The target is a C_GCAxxG_C_C family protein from a Candidatus Lokiarchaeota archaeon: MNSLDSSQKDIFERFQEKIEELKNTLPPLGRTPGNSCAANTLDNILDVLNIKDSEKSYFHNLAIPFSGFGSYETRKGWKGPCGIVSGAIAAIGIIMGGQETTKKQDVPLVFTKALRFSDKFESKYGSLSCWDLCGHDLSKDYQTYVKDKVWENICHKMVLFAIEQVMKLTRKDLKTKWK

The starting design is a 72-residue minibinder: SVEELLEALKGGNPAEKRELGIELLRKVYKGEVSEETGMEIVYSTLENTGKKELIDILDEVDEEDYAEFEAQ

Computed backbone of the complex, before any changes:
Amino acid sequence: MNSLDSSQKDIFERFQEKIEELKNTLPPLGRTPGNSCAANTLDNILDVLNIKDSEKSYFHNLAIPFSGFGSYETRKGWKGPCGIVSGAIAAIGIIMGGQETTKKQDVPLVFTKALRFSDKFESKYGSLSCWDLCGHDLSKDYQTYVKDKVWENICHKMVLFAIEQVMKLTRKDLKTKWK
Amino acid sequence: SVEELLEALKGGNPAEKRELGIELLRKVYKGEVSEETGMEIVYSTLENTGKKELIDILDEVDEEDYAEFEAQ
């Protein structure tokens, strides 16, 4: 019996399903899916939003440089922001804007959601810095990062938390601007 | 006026600053102020209450805003 339920899962159920899916799956070989923590985090959220494939490609490519090798190296090592944080904050902006340019009077509200996300993430994990969070200076320790499965054991769990927090922080916009 | 509230925010005890921050950040949540004024509210509240208190204020204003939305 083919039963097509017109009450498609609501967007919050789809977020929870994405989180459960990710708990039970690992990316293909390599340290991150798509070679960027930010792109990985953003991609999974965009999948929930049912964004067109062409738009997902633009956002994926935009997100790539907000994490990953080389772009975040500082004089103090890989102390730049965690790509998961960057990808999640980008997702907040996309969700709150919907299909339109965010109204100027709403821009400060978007900033407050990013601030709250960063605070919740830092409170849970102790830092916003890649090196502090994963325990590795990726500019020097990439092979050890891969060998010790740091993505699977540390970073991947933070993606799950990030997705949950994005959903909570943007719940009003998800209800009003997204199906 | 927002200017008067911002000036008042610089004085007072912590409880008074918290109440003023809530009132100011409600205006940001409702989109009642310009981008420039909204940024001034956010940074002035941060400066006068500190980060921990600003987050607590934002948590409260957000819950209030969502409750109003749900009630409609």

The site is a helical surface on which the target's nonpolar Pro108, Leu109, Phe111 and Leu115 lie beside the basic Lys113, Arg116, Arg171, Lys172 and Lys175. Binder helices 2 and 3 meet the region around Pro108, while helix 4 runs along the basic side chains. Throughout, residues numbered above 100 belong to the target and the rest to the binder. All structures and changes in binding are computed predictions, not laboratory measurements. Each trial modifies the incumbent, the best design so far, which stays in place unless bettered.

The first trial puts valine in place of Leu58, which rests against Thr112 and Arg116, and glycine in place of Asp65, which pairs with Lys172. The predicted effect on affinity is detrimental. The variant has no reliable pose, so its contacts are unknown, but both new residues are poorer helix formers and may unsettle helix 4.

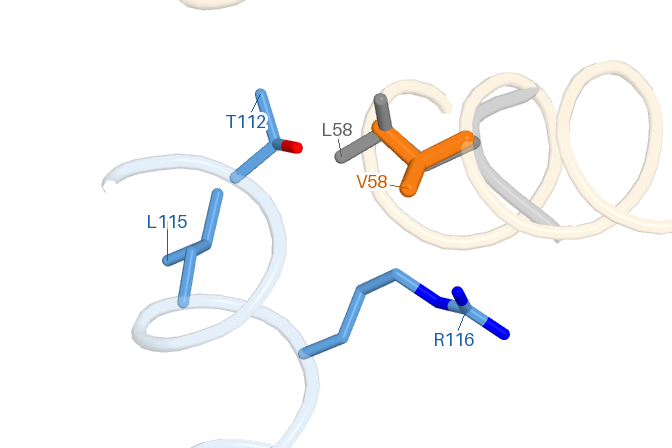
Valine (orange) in place of Leu58 (gray), laid onto the earlier pose beside target Thr112, Leu115 and Arg116 (blue). Only one of the repeated predictions is pictured each time, with dashes for its possible hydrogen bonds; the discussion ignores those that don't recur across predictions.

The second trial puts isoleucine in place of Asp59, a salt-bridge partner of Arg116, and proline in place of Asp62, which pairs with Lys113, Arg116 and Arg171. Interaction with the target is expected to be disfavoured. No dependable pose emerges; lost negative charge and a proline within helix 4 are both plausible causes.

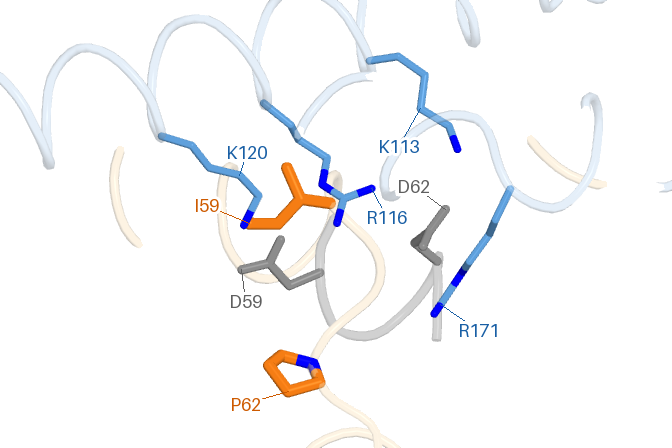
Isoleucine and proline in place of Asp59 and Asp62, laid onto the earlier pose near target Lys113, Arg116, Lys120 and Arg171.

The third trial tests glutamate in place of Tyr66, which lies against Arg171, Lys172 and Lys175 and hydrogen-bonds to Lys175. The computed verdict is worse, and the binder's placement becomes uncertain. Since even a complementary charge fails to replace it, the ring probably matters as a surface for the long aliphatic stems of these basic residues.

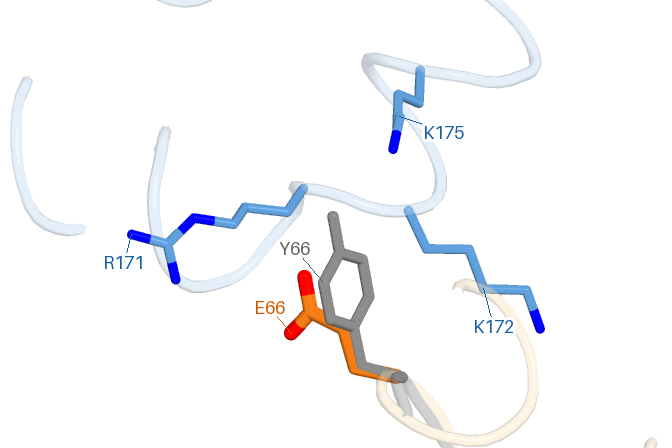
Glutamate in place of Tyr66, with target Arg171, Lys172 and Lys175.

The fourth trial combines lysine in place of Val28, which contacts Pro108 and Leu109 from helix 2, with histidine in place of the salt-bridging Asp62. As a result, predicted affinity is lost, and the pose is unresolved. Lysine may suit the nonpolar patch poorly, while histidine lacks the charge that attracts Arg116 and its neighbours.

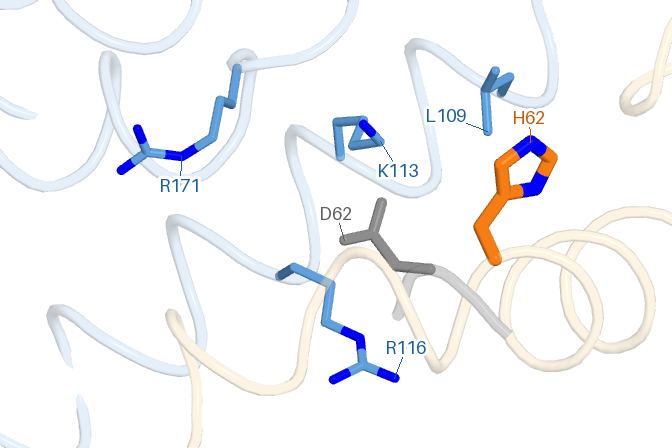
Histidine in place of Asp62, with target Leu109, Lys113, Arg116 and Arg171.

The fifth trial alters two neighbours of Arg116, with histidine in place of Leu58 and serine in place of Asp62. This binder is predicted to underperform the incumbent and cannot be placed reliably. Weaker nonpolar packing, the missing carboxylate or both could be responsible.

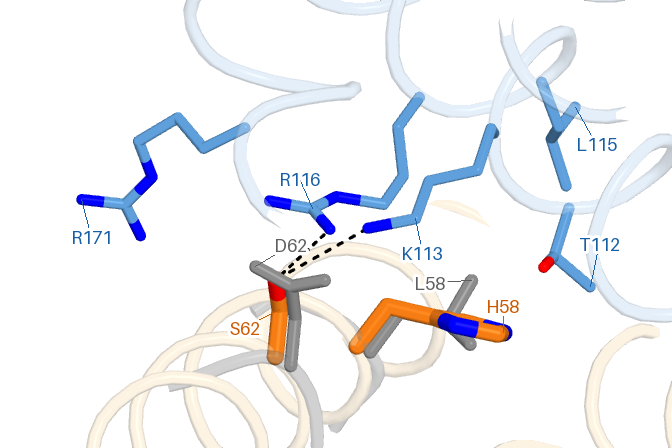
Histidine and serine in place of Leu58 and Asp62, with target Thr112, Lys113, Arg116 and Arg171.

The sixth trial puts glutamine in place of Tyr29, which leans on Leu109 and Lys113 from helix 2, and repeats glutamate in place of Tyr66. The modelled effect on affinity is detrimental, with no trustworthy pose. The substitution at 66 is unfavourable alone, so little can be inferred about position 29.

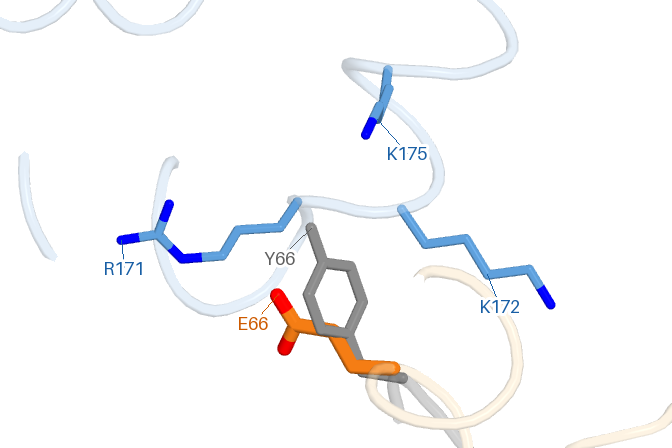
Glutamate in place of Tyr66, beside target Arg171, Lys172 and Lys175.

The seventh trial again uses glutamine in place of Tyr29, now with leucine in place of Tyr66, the hydrogen-bond partner of Lys175. Interaction is predicted to be disfavoured, and the contacts cannot be resolved. Hydrophobicity alone may be insufficient at 66, although the two substitutions are not separated here.

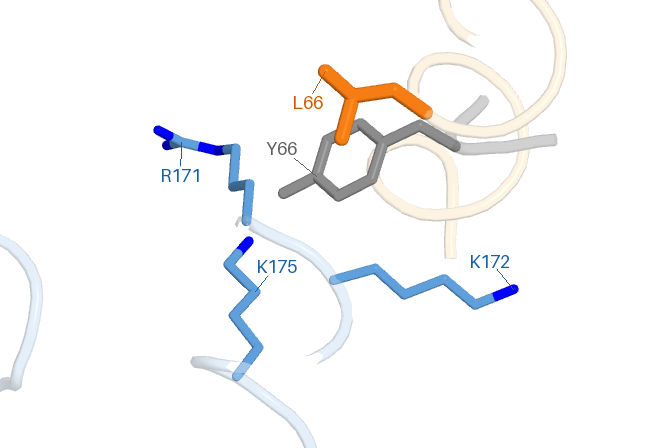
Leucine in place of Tyr66, with target Arg171, Lys172 and Lys175.

The eighth trial, in helix 3, puts methionine in place of Gly38, which grazes Pro108, and phenylalanine in place of Met39, which sits against Pro108 and Phe111. The computed call is worse. Without a settled pose, crowding around Pro108 is only a possible explanation.

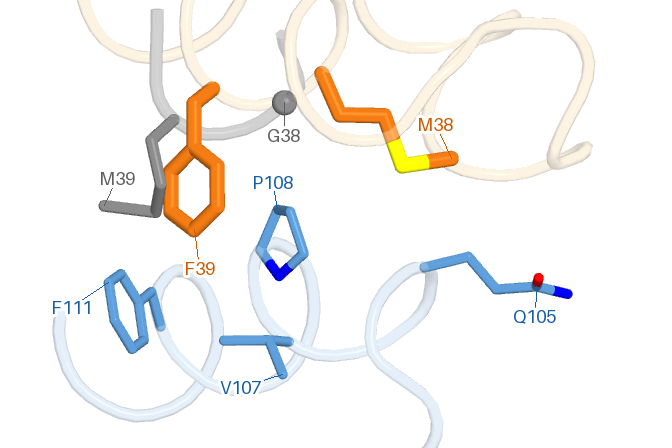
Methionine and phenylalanine in place of Gly38 and Met39, with target Gln105, Val107, Pro108 and Phe111.

The ninth trial puts glutamate in place of Lys51, which pairs with Glu122, and aspartate in place of Glu63, which pairs with Arg171. Affinity is expected to fall as a result, and the binder's position is again uncertain. The reversed charge may repel Glu122, and the shorter acid may struggle to reach Arg171.

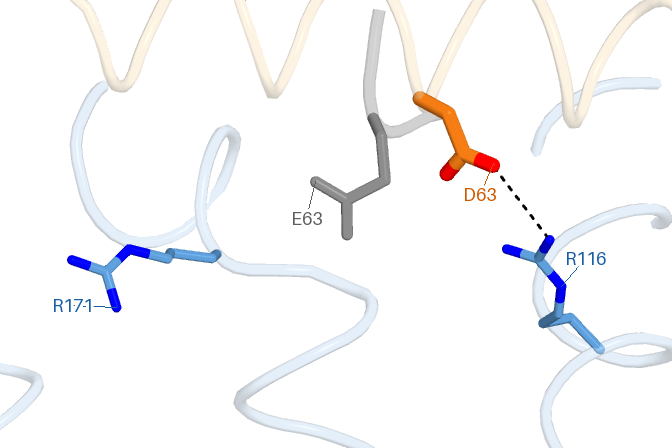
Aspartate in place of Glu63, with target Arg116 and Arg171.

The tenth trial introduces asparagine in place of Gly31, a loop residue that brushes Gln105 and Asp106, phenylalanine in place of Gly38 near Pro108, and serine in place of Leu58 against Thr112 and Arg116. The binder bearing these is predicted to trail the incumbent and has no convincing pose. Leu58 substitutions recur in unfavourable variants, suggesting that its packing matters, though always alongside other changes.

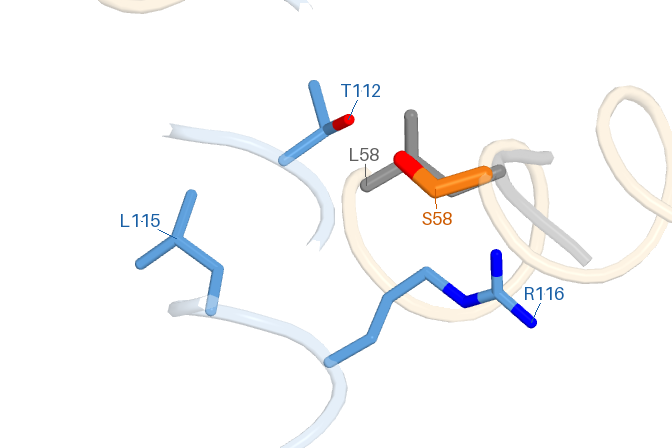
Serine in place of Leu58, with target Thr112, Leu115 and Arg116.

The eleventh trial puts isoleucine in place of Val42 in helix 3 and phenylalanine in place of Leu54 in helix 4; the old residues only just reach Thr112 and Leu115, respectively. The predicted effect on affinity is beneficial, and both are carried forward. Ile42 now packs against Pro108 and Thr112, and Phe54 against Leu115. The larger nonpolar side chains probably fill spare room, though their separate contributions are unknown.

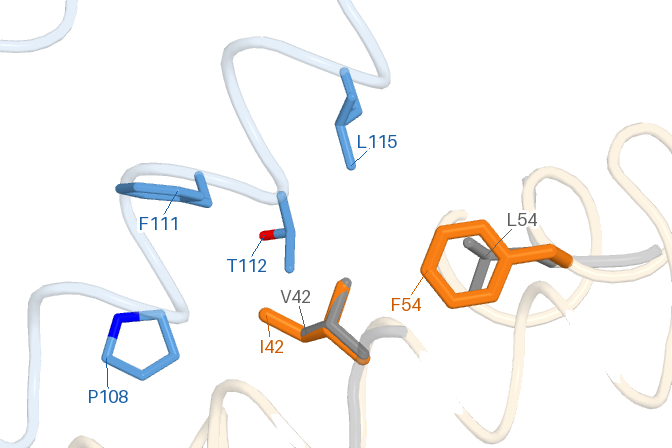
Isoleucine and phenylalanine in place of Val42 and Leu54, with target Pro108, Phe111, Thr112 and Leu115.

The twelfth trial pairs glutamine in place of Tyr29, the neighbour of Leu109 and Lys113, with lysine in place of Leu46, a helix 3 residue without persistent target contact. Interaction is expected to be favoured, and both join the incumbent. Gln29 merely grazes Leu109, Val28 loses its own contact with Leu109, and Lys46 finds no regular partner on the target. These contacts do not explain the gain, but the ring at 29 appears dispensable here.

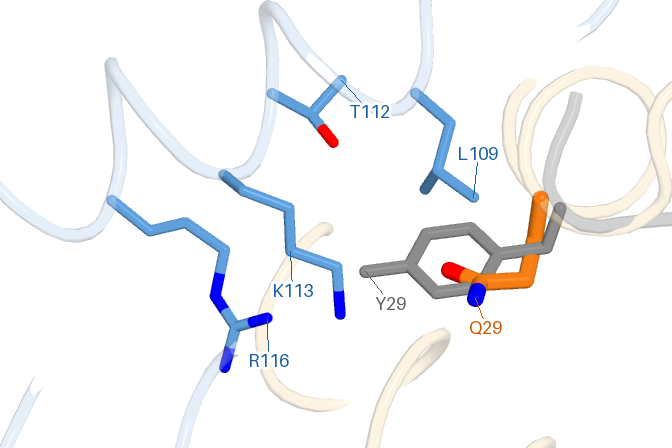
Glutamine in place of Tyr29, with target Leu109, Thr112, Lys113 and Arg116.

The thirteenth trial tests serine in place of Gly31, in the loop that skims Gln105 and Asp106. The computed verdict is better, and the serine is retained. It rests against Gln105 and hydrogen-bonds to Asp106, suggesting that a small hydroxyl-bearing side chain suits this polar edge of the site.

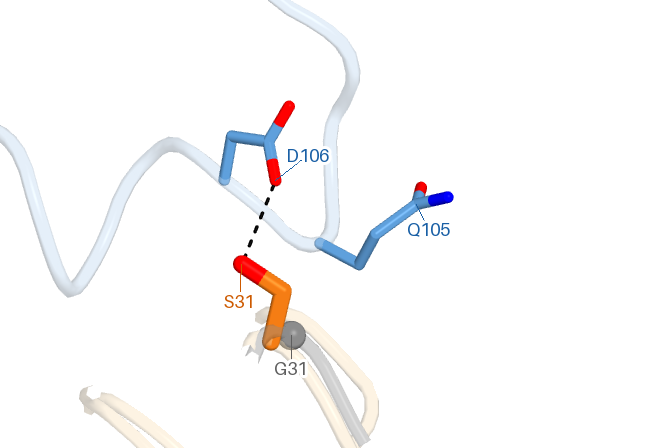
Serine in place of Gly31, with target Gln105 and Asp106.

The fourteenth trial puts glutamate in place of Asp62, the partner of Lys113, Arg116 and Arg171, and phenylalanine in place of Glu70, which pairs with Lys175. As a result, a large amount of predicted affinity is lost, and the incumbent stands. Glu62 keeps the salt bridges to Lys113 and Arg116 but gives up Arg171 and the packing against Arg116. Phe70 lies against Arg171, Lys172 and Lys175, while Tyr66 shifts its hydrogen bonding from Lys175 to Lys113 and the backbone of Leu169. The new packing apparently fails to compensate for the disturbed polar network, although neither substitution can be blamed alone.

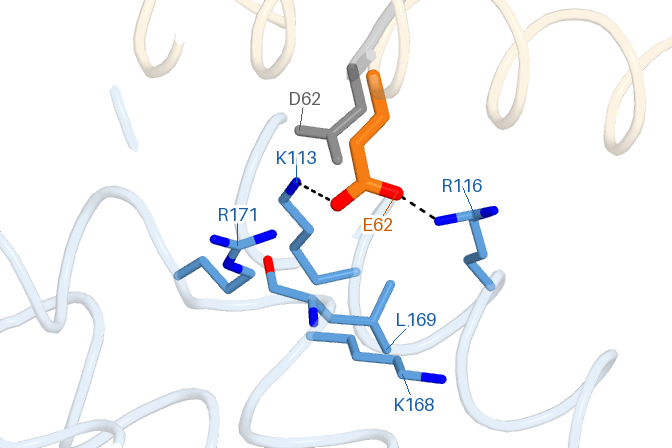
Glutamate in place of Asp62, with target Lys113, Arg116, Leu169 and Arg171.

The fifteenth trial introduces methionine in place of Ile22, arginine in place of Tyr43 and arginine in place of Asp56, in helices 2, 3 and 4. None of the old residues consistently touches the target. This binder is predicted to outperform the incumbent, and all three substitutions are kept. The new residues also lack lasting target contacts, so the interface offers no explanation.

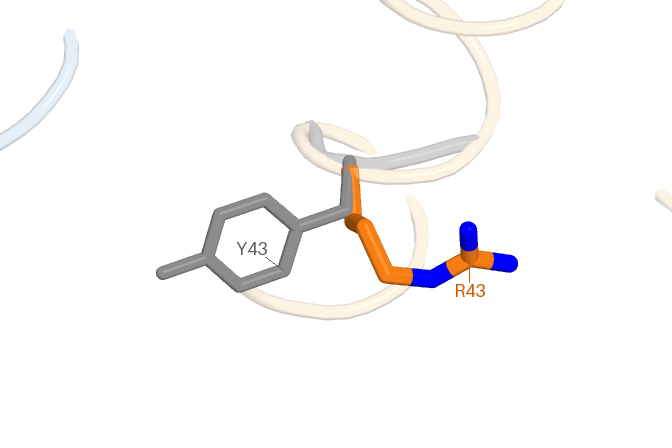
Arginine in place of Tyr43, with no target residue near enough to draw.

The design from this trial is the best overall, and its predicted binding is far better than that of the start. It carries Met22, Gln29, Ser31, Ile42, Arg43, Lys46, Phe54 and Arg56, and its interface is modelled with confidence.

Its sequence is: SVEELLEALKGGNPAEKRELGMELLRKVQKSEVSEETGMEIIRSTKENTGKKEFIRILDEVDEEDYAEFEAQ

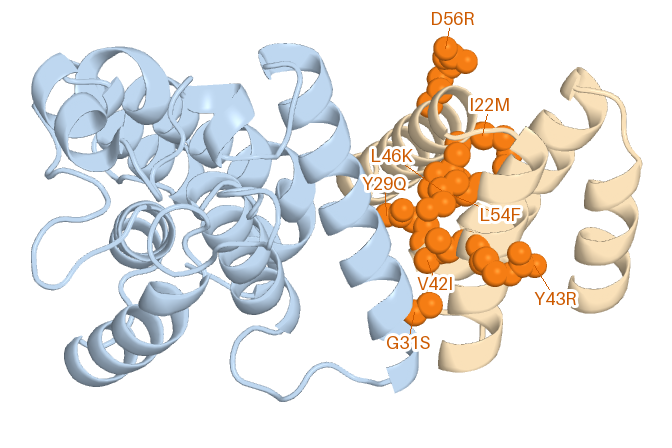
The final complex, with the target pale blue, the binder pale orange and side chains that differ from the start as orange spheres.

Against this target, the predictions favour an acidic and aromatic face on helix 4. Asp62 sits among Lys113, Arg116 and Arg171, accompanied by Asp59 at Arg116 and Lys120, Glu63 at Arg171, Asp65 at Lys172 and Glu70 at Lys175, while Lys51 complements the target's Glu122. Tyr66 and Phe69 supply rings against Lys172 and Lys175, with the most direct evidence for Tyr66. The favoured design also has nonpolar side chains at 28, 39 and 42 around Pro108 and at 54, 55 and 58 along Thr112, Leu115 and Arg116. Modest enlargement at 42 and 54 together is preferred, as is a small hydrogen-bonding residue at 31.

The predictions argue against glutamate in place of Tyr66. Less directly, because these substitutions come in combinations, they discourage replacing Asp62 even with glutamate, making Leu58 smaller or polar, adding bulk at 38 and 39, placing a charge at 28, and disturbing the salt bridges of helix 4.